Target, an XRE-family helix-turn-helix domain of a DNA-binding transcriptional regulator from Staphylococcaceae: MESFSNSKLKSNLSIILYHFRIEYNLTRKAMASILSISLNALTSIENGKSTPTLETLYKYALNFDTTISKIIERAENYE

Starting binder, a 116-residue nanobody: QVQLVESGGGLVQPGGRLRLSCAASGFSSSNGLTQWYRQSPGTERELVAAIGKISPYEDYGDSVKGRFTISRDNAKTTVYLEMNSLKPEDTATYYCSAPGRFRRYWGRGTQVTVSS

A model of the two together, with the target as the first chain:
Amino acid sequence: MESFSNSKLKSNLSIILYHFRIEYNLTRKAMASILSISLNALTSIENGKSTPTLETLYKYALNFDTTISKIIERAENYE
Amino acid sequence: QVQLVESGGGLVQPGGRLRLSCAASGFSSSNGLTQWYRQSPGTERELVAAIGKISPYEDYGDSVKGRFTISRDNAKTTVYLEMNSLKPEDTATYYCSAPGRFRRYWGRGTQVTVSS
């Protein structure tokens, strides 16, 4: 059951996290403000070029009433 | 159960003021993203204002900037929308919305009518 690479995880996370933003009609600037990260950092996360920190994932979880474990689960099980 | 309950709507004259409340219960976080939307008959829901977990995030639709203010109480279970300088164009049903475990949750709405 070798799952997938760090590259695949980043790609899947980028898609999951992008949808959090789009579903709530948030611009990248607004989302970066909610997460207290730079616009460049958010753009890199959503483009699959960087892995969000645990702190960043926690802020997603708090704002979207979920948990880091559920976010990761969705990313691991993404088609 | 997850619930959002709006209150504070009513009939006011142009130039008047109202304060709407959105009381949240059953959410795992008292401090999550909360948004106000409004809808007039025959139109789609329009984002009016949003407040995030991390202060000082607040955002407003262009048509209400400078007239509306969103805030949250100290217990972080109630979100307010202070509406000043109300116009007939602000007449709508106002809904609050917040993310839940599986989907976005909506209140049932409160009516605001601005009429001379």
């Amino acid at each position: 059951m070798e799952s997938f690479s760090n590259s695949k995880l980043k790609s899947n996370l980028s898609i999951i996290l992008y949808h959090f933003r789009i579903e709530y009609n948030l611009t990248r600037k607004a989302m970066a403000s909610i997460l207290s990260i730079s616009l460049n950092a958010l753009t890199s996360i959503e483009n699959g070029k960087s892995t969000p920190t645990l702190e960043t994932l926690y802020k997603y979880a708090l704002n979207f009433d979920t948990t880091i474990s559920k976010i990761i689960e969705r990313a691991e099980n993404y088609e | 159960q997850v619930q959002l309950v709006e209150s504070g709507g009513g009939l006011v004259q142009p130039g008047g003021r109202l304060r709407l409340s959105c009381a949240a219960s059953g959410f795992s976080s008292s401090n999550g993203l909360t948004q106000w939307y409004r809808q007039s008959p025959g139109t789609e829901r329009e984002l009016v204002a949003a407040i995030g977990k991390i202060s000082p995030y607040e955002d407003y639709g262009d048509s209400v900037k400078g007239r509306f203010t969103i805030s949250r109480d100290n217990a972080k279970t109630t979100v307010y929308l202070e509406m000043n300088s109300l116009k007939p164009e602000d007449t709508a049903t106002y809904y609050c919305s917040a993310p839940g475990r599986f989907r976005r949750y909506w209140g049932r709405g409160t009516q605001v009518t601005v009429s001379s």

The site includes the target's helical Tyr24, Ile34, Asn63, Phe64 and Lys70 and its loop residue Asp65. Numbering is sequential along each chain, rather than by an antibody scheme. Every structure and outcome here is a computed prediction, untested by experiment.

Mutations are always in the binder. Each variant is built on and compared with the parent, the best design so far.

## Variant 1

Q: Leu33 in CDR1 packs against target Tyr24, Asn63 and Phe64, while Gly52 in CDR2 grazes target Asn63. How does Leu33Arg/Gly52Pro affect the thermodynamic favourability of binding?

A: It is predicted to go down, so the parent stays. No reliable binding pose emerges. A charge may be unwelcome against the aromatic rings, or proline may distort CDR2.

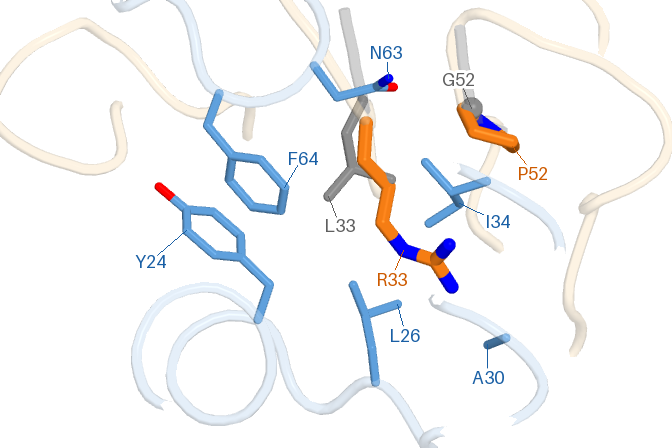
Leu33Arg/Gly52Pro overlaid on the parent's pose near target Tyr24, Asn63 and Phe64, with old side chains gray, new ones orange and target residues blue. Only one of the repeated predictions is pictured each time, with dashes for its possible hydrogen bonds; the text counts only contacts that most of the models share.

## Variant 2

Q: Ser28 in CDR1 hydrogen-bonds to target Asp65 through backbone and side chain. Arg104 in CDR3 bonds to the target's Glu23 backbone and lies against its Tyr24. Is binding impaired by Ser28Thr/Arg104Asn?

A: Yes, in the prediction, and the parent stays. The variant cannot be placed with confidence. Asparagine may be too short to replace arginine, though threonine's branching could also matter.

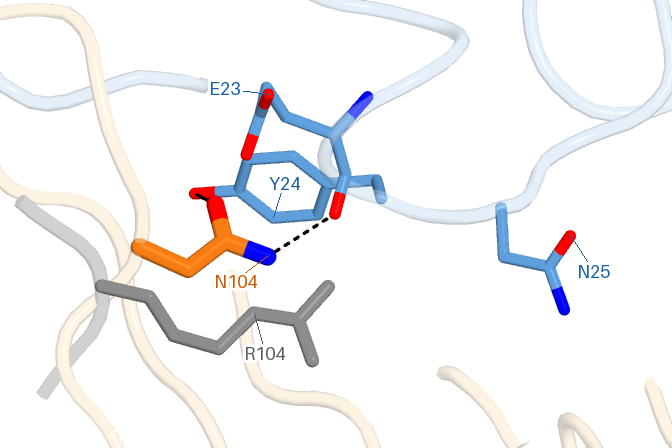
Arg104Asn beside target Glu23, Tyr24 and Asn25.

## Variant 3

Q: Ser28 and Ser29 both hydrogen-bond to target Asp65, and Leu33 rests on target Tyr24 and Phe64. Is Ser28Phe/Ser29Asp/Leu33Ser something I'd regret ordering?

A: Probably; predicted binding gets worse, and the parent stays. The pose is uncertain. Losing a hydroxyl, placing an acid near an acid and shrinking a hydrophobic side chain are all plausible costs.

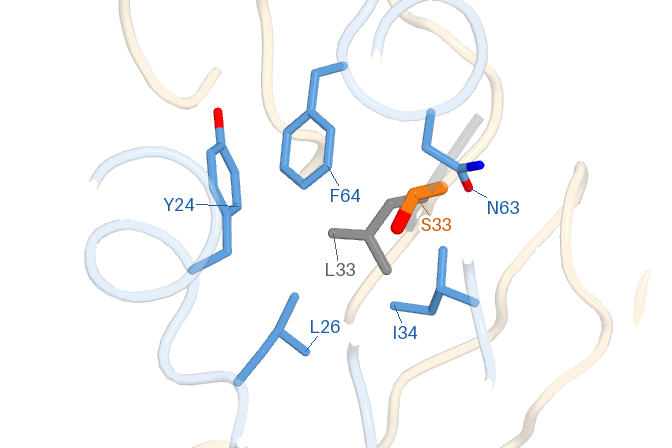
Leu33Ser overlaid on the parent's pose near target Tyr24, Asn63 and Phe64.

## Variant 4

Q: Phe27 in CDR1 leans on target Asp65, Leu33 covers target Tyr24 and Phe64, and Arg103 in CDR3 skims that tyrosine. What does Phe27Gly/Leu33Arg/Arg103Glu do to predicted binding?

A: Decline. The parent stays, and again there is no dependable pose. Both variants carrying Arg33 fare worse, which casts suspicion on it, but neither tests it alone.

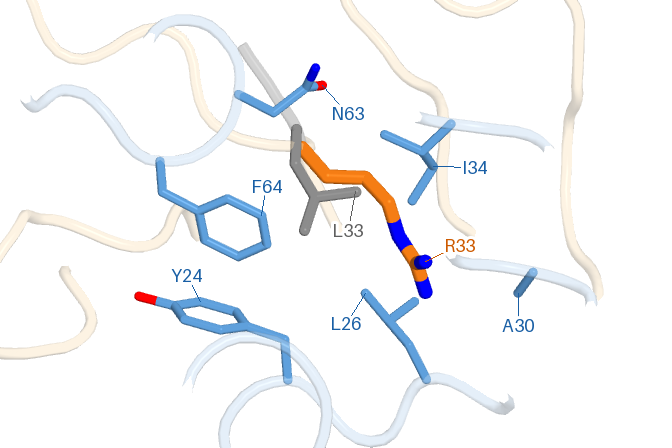
Leu33Arg overlaid on the parent's pose near target Tyr24, Leu26 and Phe64.

## Variant 5

Q: Arg101 in CDR3 sits near target Lys70, which is also positive. How does Arg101Asp affect the favourability of binding?

A: It goes up greatly in the prediction, and this becomes the parent. Asp101 forms a salt bridge with target Lys70, hydrogen-bonds to target Thr66 and pairs its backbone with target Phe64 and Asp65. Binder Phe102 now packs against target Phe20, Lys70 and Ile71. Turning repulsion into attraction probably lets the whole loop settle.

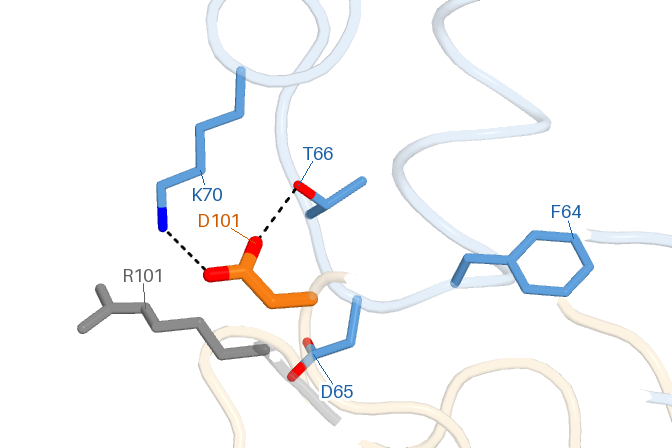
Arg101Asp with target Phe64, Asp65, Thr66 and Lys70.

## Variant 6

Q: Ser29 now bonds to target Asp65 through both backbone and hydroxyl. Is binding impaired by Ser29Tyr?

A: No, predicted binding is about the same, and the parent stays. Tyr29 keeps the backbone bond and lies against target Leu62, Asp65 and Thr66. The added packing may simply offset the lost side-chain bond.

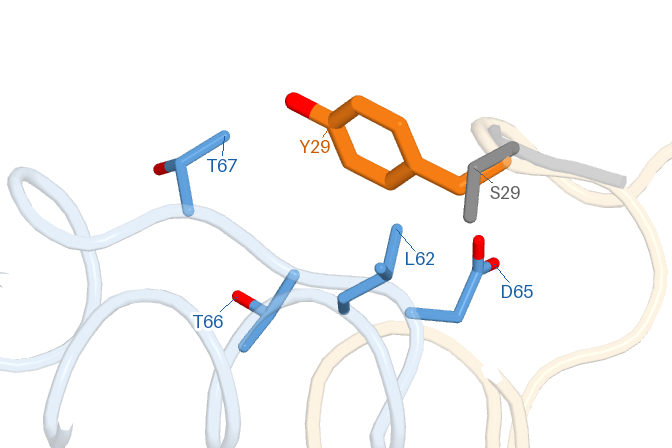
Ser29Tyr with target Leu62, Asp65 and Thr66.

## Variant 7

Q: In CDR2, Gly52 grazes target Asn63 and Ile54 packs against target Leu62. Would I regret ordering Gly52Ala/Ile54Ala?

A: No, predicted binding improves, and both mutations carry forward. Ala52 and binder Ser55 now rest on target Ile34, while Ala54 keeps only faint contact. Moving bulk from position 54 to 52 may seat CDR2 better against that hydrophobic side chain, though the two effects cannot be separated.

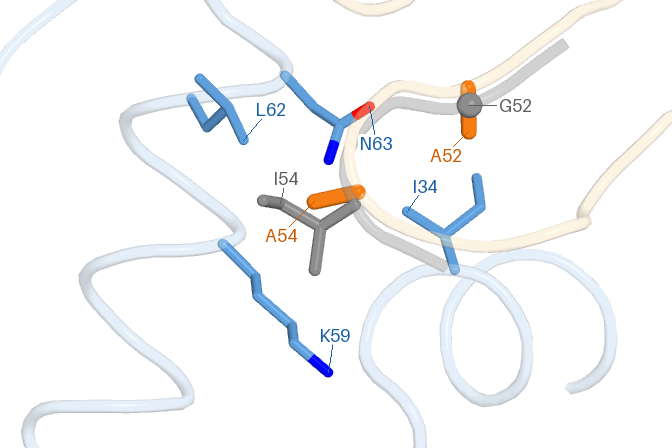
Gly52Ala/Ile54Ala with target Ile34, Lys59, Leu62 and Asn63.

## Variant 8

Q: Ser55 touches target Ile34, Gly100 in CDR3 brushes target Phe64 and Asp65, and Phe102 nestles among target Phe20, Lys70, Ile71 and Arg74. What verdict describes the predicted effect of Ser55Asp/Gly100Ile/Phe102Tyr?

A: Decline, and a large one, so the parent stays. Asp55 loses steady contact and Ile100 meets target Asp65. Tyr102 bonds to the target's Ile16 backbone but leaves its Lys70 and Ile71, while binder Asp101 switches its salt bridge from target Lys70 to Arg74. Accommodating the hydroxyl may displace CDR3, although any of the three mutations could contribute.

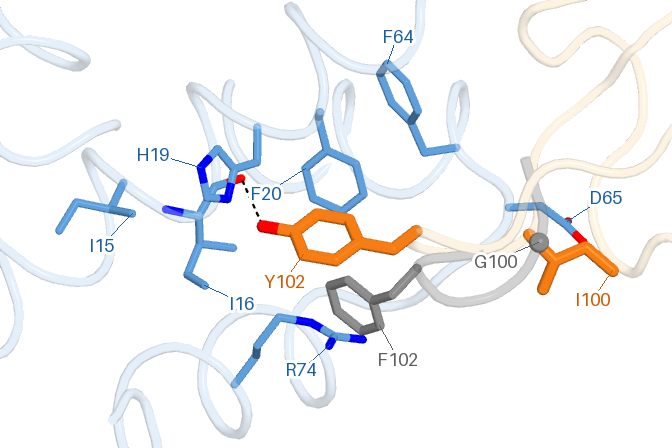
Gly100Ile/Phe102Tyr with target Ile16, Phe20, Asp65 and Arg74.

## Variant 9

Q: Leu33 packs against target Tyr24, Asn63 and Phe64 and pairs backbones with that asparagine, while Arg103 skims the tyrosine. How does Leu33Ile/Arg103Met affect the favourability of binding?

A: The prediction is essentially unaffected, and the parent stays. Ile33 keeps the backbone bond and packs against target Leu26 and Phe64, while Met103 remains peripheral. A similarly sized hydrophobic residue appears to serve at position 33.

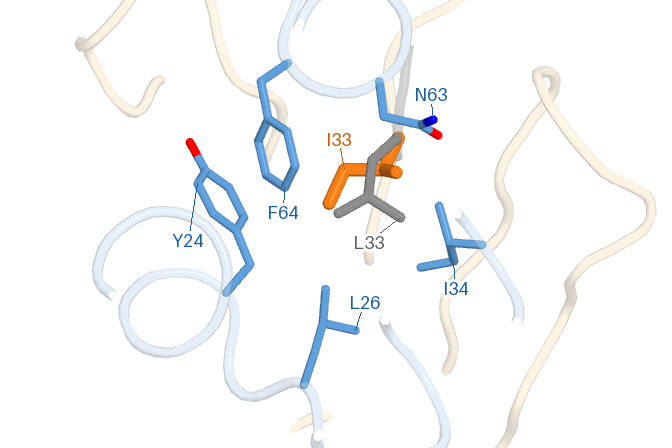
Leu33Ile with target Tyr24, Leu26, Asn63 and Phe64.

## Variant 10

Q: Pro99 in CDR3 rests against target Tyr24 and Phe64. Is binding impaired by Pro99Asn?

A: No, it is predicted to be preserved, and the parent stays. Asn99 keeps the packing and adds hydrogen bonds to target Tyr24 and the target's Phe64 backbone. These may only repay the cost of shedding water from an amide and losing proline's rigidity.

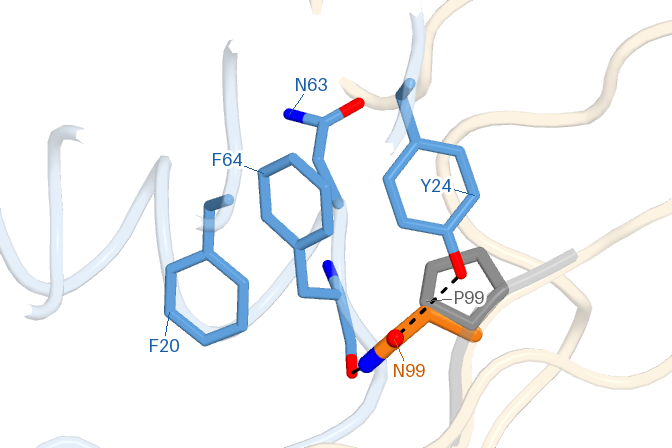
Pro99Asn with target Phe20, Tyr24 and Phe64.

## Variant 11

Q: Gly32 in CDR1 lightly touches target Leu62 and Asn63, as Gly100 does target Phe64 and Asp65. Would I regret ordering Gly32Arg/Gly100Arg?

A: No, binding is predicted to improve, and this becomes the parent. Arg32 packs against target Asp65 and Arg100 forms a salt bridge with it, although binder Lys53 loses its contacts. Surrounding the acid with positive charge probably helps, but neither arginine is tested alone.

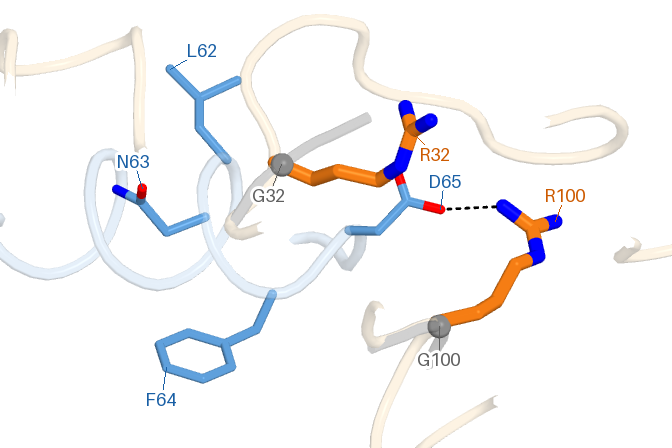
Gly32Arg/Gly100Arg with target Leu62, Asn63, Phe64 and Asp65.

## Variant 12

Q: Phe27 leans on target Asp65, Ser55 hydrogen-bonds to target Ser36 and the target's Ile34 backbone, and Phe102 lies among target Phe20, Lys70, Ile71 and Arg74. What is the predicted consequence of Phe27Leu/Ser55Ala/Phe102His?

A: Decline. The parent stays. Leu27 loses steady contact, Ala55 cannot keep the hydroxyl's bonds, and binder Ser28 and Ser29 lose their backbone bonds to target Asp65. His102 gains hydrogen bonds but, like Tyr102, leaves target Lys70 and Ile71. This hints that the spot prefers a nonpolar ring, though the losses are spread over all three loops.

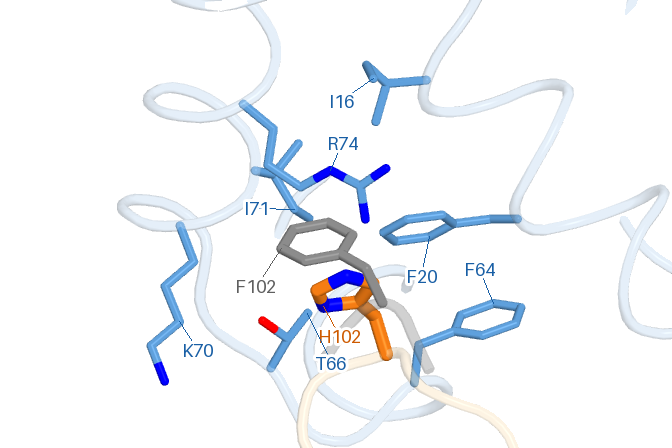
Phe102His with target Phe20, Lys70, Ile71 and Arg74.

## Variant 13

Q: Arg32 lies against target Asp65, while Asp101 engages target Thr66 and Lys70. How does Arg32Lys/Asp101Lys affect the favourability of binding?

A: It is predicted to fall sharply, and the parent stays. Lys32 still touches target Asp65, but Lys101 keeps only a backbone bond to that residue, and binder residues 27 to 29 lose contacts with it. Restoring positive charge near target Lys70 is the likelier cause, given the earlier effect of Arg101Asp alone.

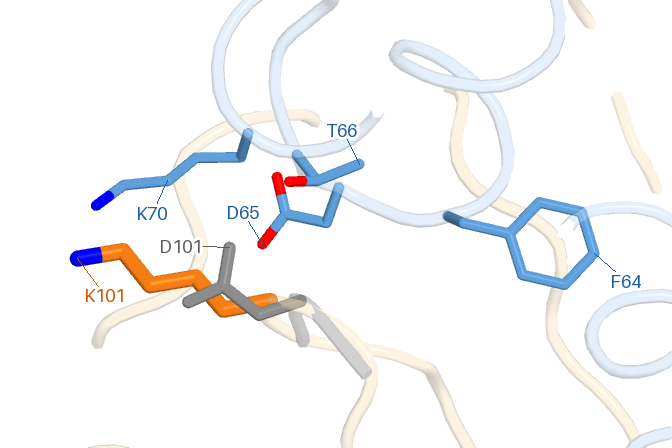
Asp101Lys with target Asp65, Thr66 and Lys70.

## Variant 14

Q: Pro99 still rests against target Tyr24 and Phe64, in a parent that now has Arg32 and Arg100. Is binding impaired by Pro99Asn here?

A: Not at all; it is predicted to be enhanced, and Asn99 carries forward. It again bonds to target Tyr24 and the target's Phe64 backbone, so its contacts do not explain the different outcome. Replacing the neighbouring glycine with Arg100 may have made proline's rigidity less necessary.

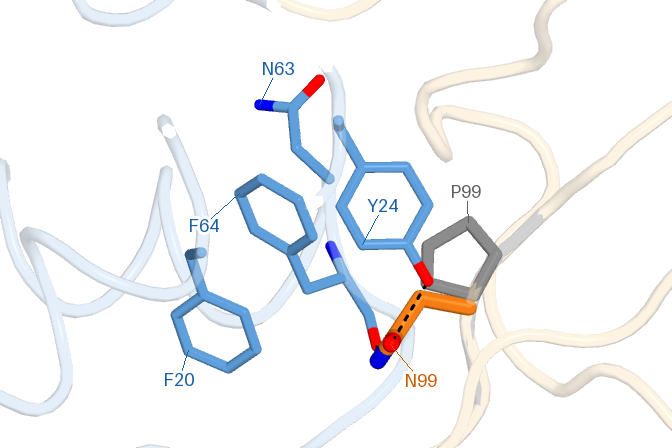
Pro99Asn with target Tyr24, Asn63 and Phe64.

## Variant 15

Q: Tyr57 in CDR2 covers target Ala30, Ser33 and Ile34. Arg100 and Asp101 form salt bridges with target Asp65 and Lys70, respectively. Would I regret ordering Tyr57Val/Arg100Asn/Asp101Ile?

A: Probably; predicted binding gets much worse, and the parent stays. No trustworthy pose is found. Removing both charged partners and an aromatic ring likely weakens several anchors at once.

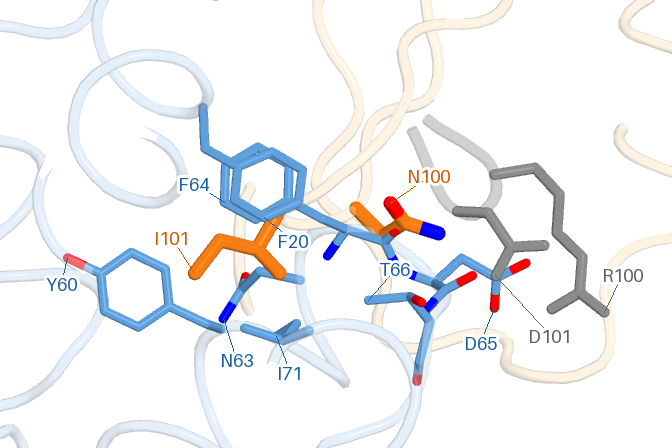
Arg100Asn/Asp101Ile overlaid on the parent's pose near target Phe64, Asp65 and Thr66.

## Variant 16

Q: In CDR2, Ala52 touches target Ile34, Lys53 has no lasting contact, and Tyr57 covers target Ala30, Ser33 and Ile34. What verdict describes the predicted effect of Ala52Ser/Lys53Pro/Tyr57Trp?

A: Improvement. All three carry forward. Ser52 stays on target Ile34 and adds a hydrogen bond to target Asn63, while Trp57 packs against target Ala30 and Ile34. Pro53 makes no steady contact but may stiffen the loop. The bond, the broader ring and the stiffening could each contribute.

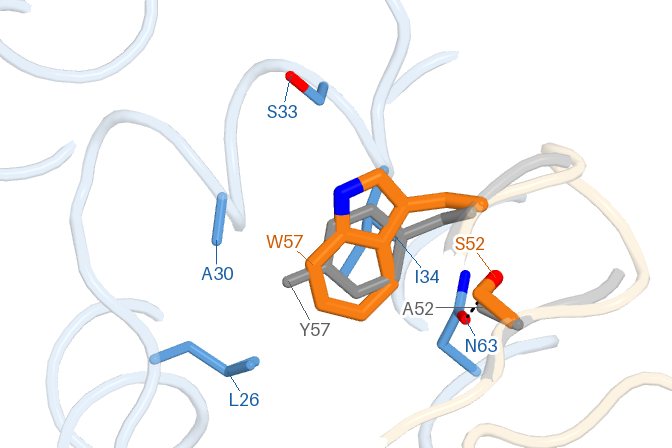
Ala52Ser/Tyr57Trp with target Ala30, Ile34 and Asn63.

## Variant 17

Q: Trp57 covers target Ala30 and Ile34, Asn99 bonds to target Tyr24 and Phe64, and Arg100 pairs with target Asp65 while lying near target Lys70. How does Trp57Tyr/Asn99Pro/Arg100Ala affect the favourability of binding?

A: It goes down in the prediction, and the parent stays. Tyr57 and Pro99 still pack, but the asparagine's hydrogen bonds vanish and Ala100 hardly reaches the target. Those bonds and the salt bridge may together outweigh any relief from removing a positive charge near target Lys70.

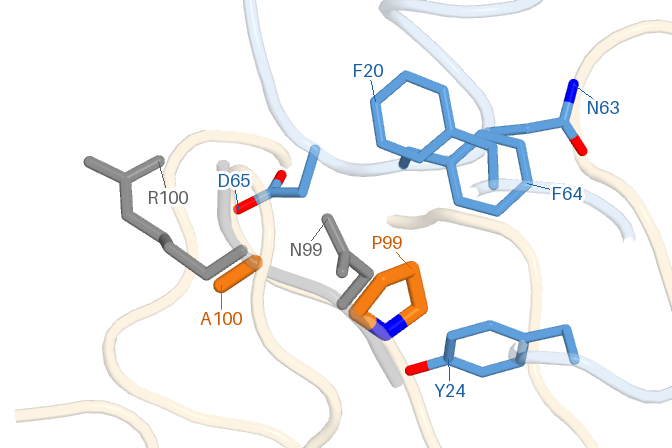
Asn99Pro/Arg100Ala with target Tyr24, Phe64 and Asp65.

## The resulting design

The best design is variant 16: QVQLVESGGGLVQPGGRLRLSCAASGFSSSNRLTQWYRQSPGTERELVAAISPASPWEDYGDSVKGRFTISRDNAKTTVYLEMNSLKPEDTATYYCSANRDFRRYWGRGTQVTVSS

It carries Gly32Arg/Gly52Ser/Lys53Pro/Ile54Ala/Tyr57Trp/Pro99Asn/Gly100Arg/Arg101Asp. It is predicted to bind far better than the starting nanobody, with a confidently modelled interface.

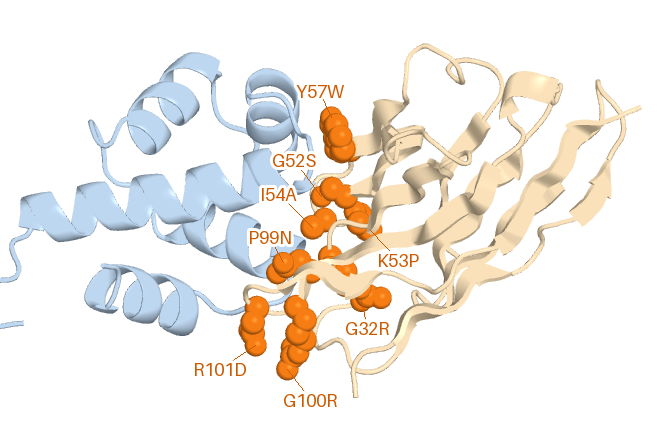
The final complex, with the target pale blue, the binder pale orange and side chains that differ from the start as orange spheres.

## What this target wants

The predictions most clearly favor aspartate at binder position 101, facing target Lys70 and Thr66. Beside it, they favor Phe102 against target Phe20 and Ile71. Target Asp65 suits the binder's Arg32 and Arg100, along with backbone hydrogen bonds from positions 28 and 29.

Around target Tyr24 and Phe64, the predictions favor leucine or isoleucine at binder position 33 and, once the arginines are present, asparagine at 99. Binder Gln35, Tyr37 and Arg104 hydrogen-bond to the target's Glu23 to Asn25 stretch, though the first two are never varied. Near target Ala30 and Ile34, the favored CDR2 has small residues at 52 and 54, serine at 55 and a large aromatic at 57.

The main thing to avoid is positive charge at binder position 101. Charged or small polar residues at 33, polar rings at 102 and replacements for Ser55 also accompany weaker predicted binding, although only in variants with other mutations.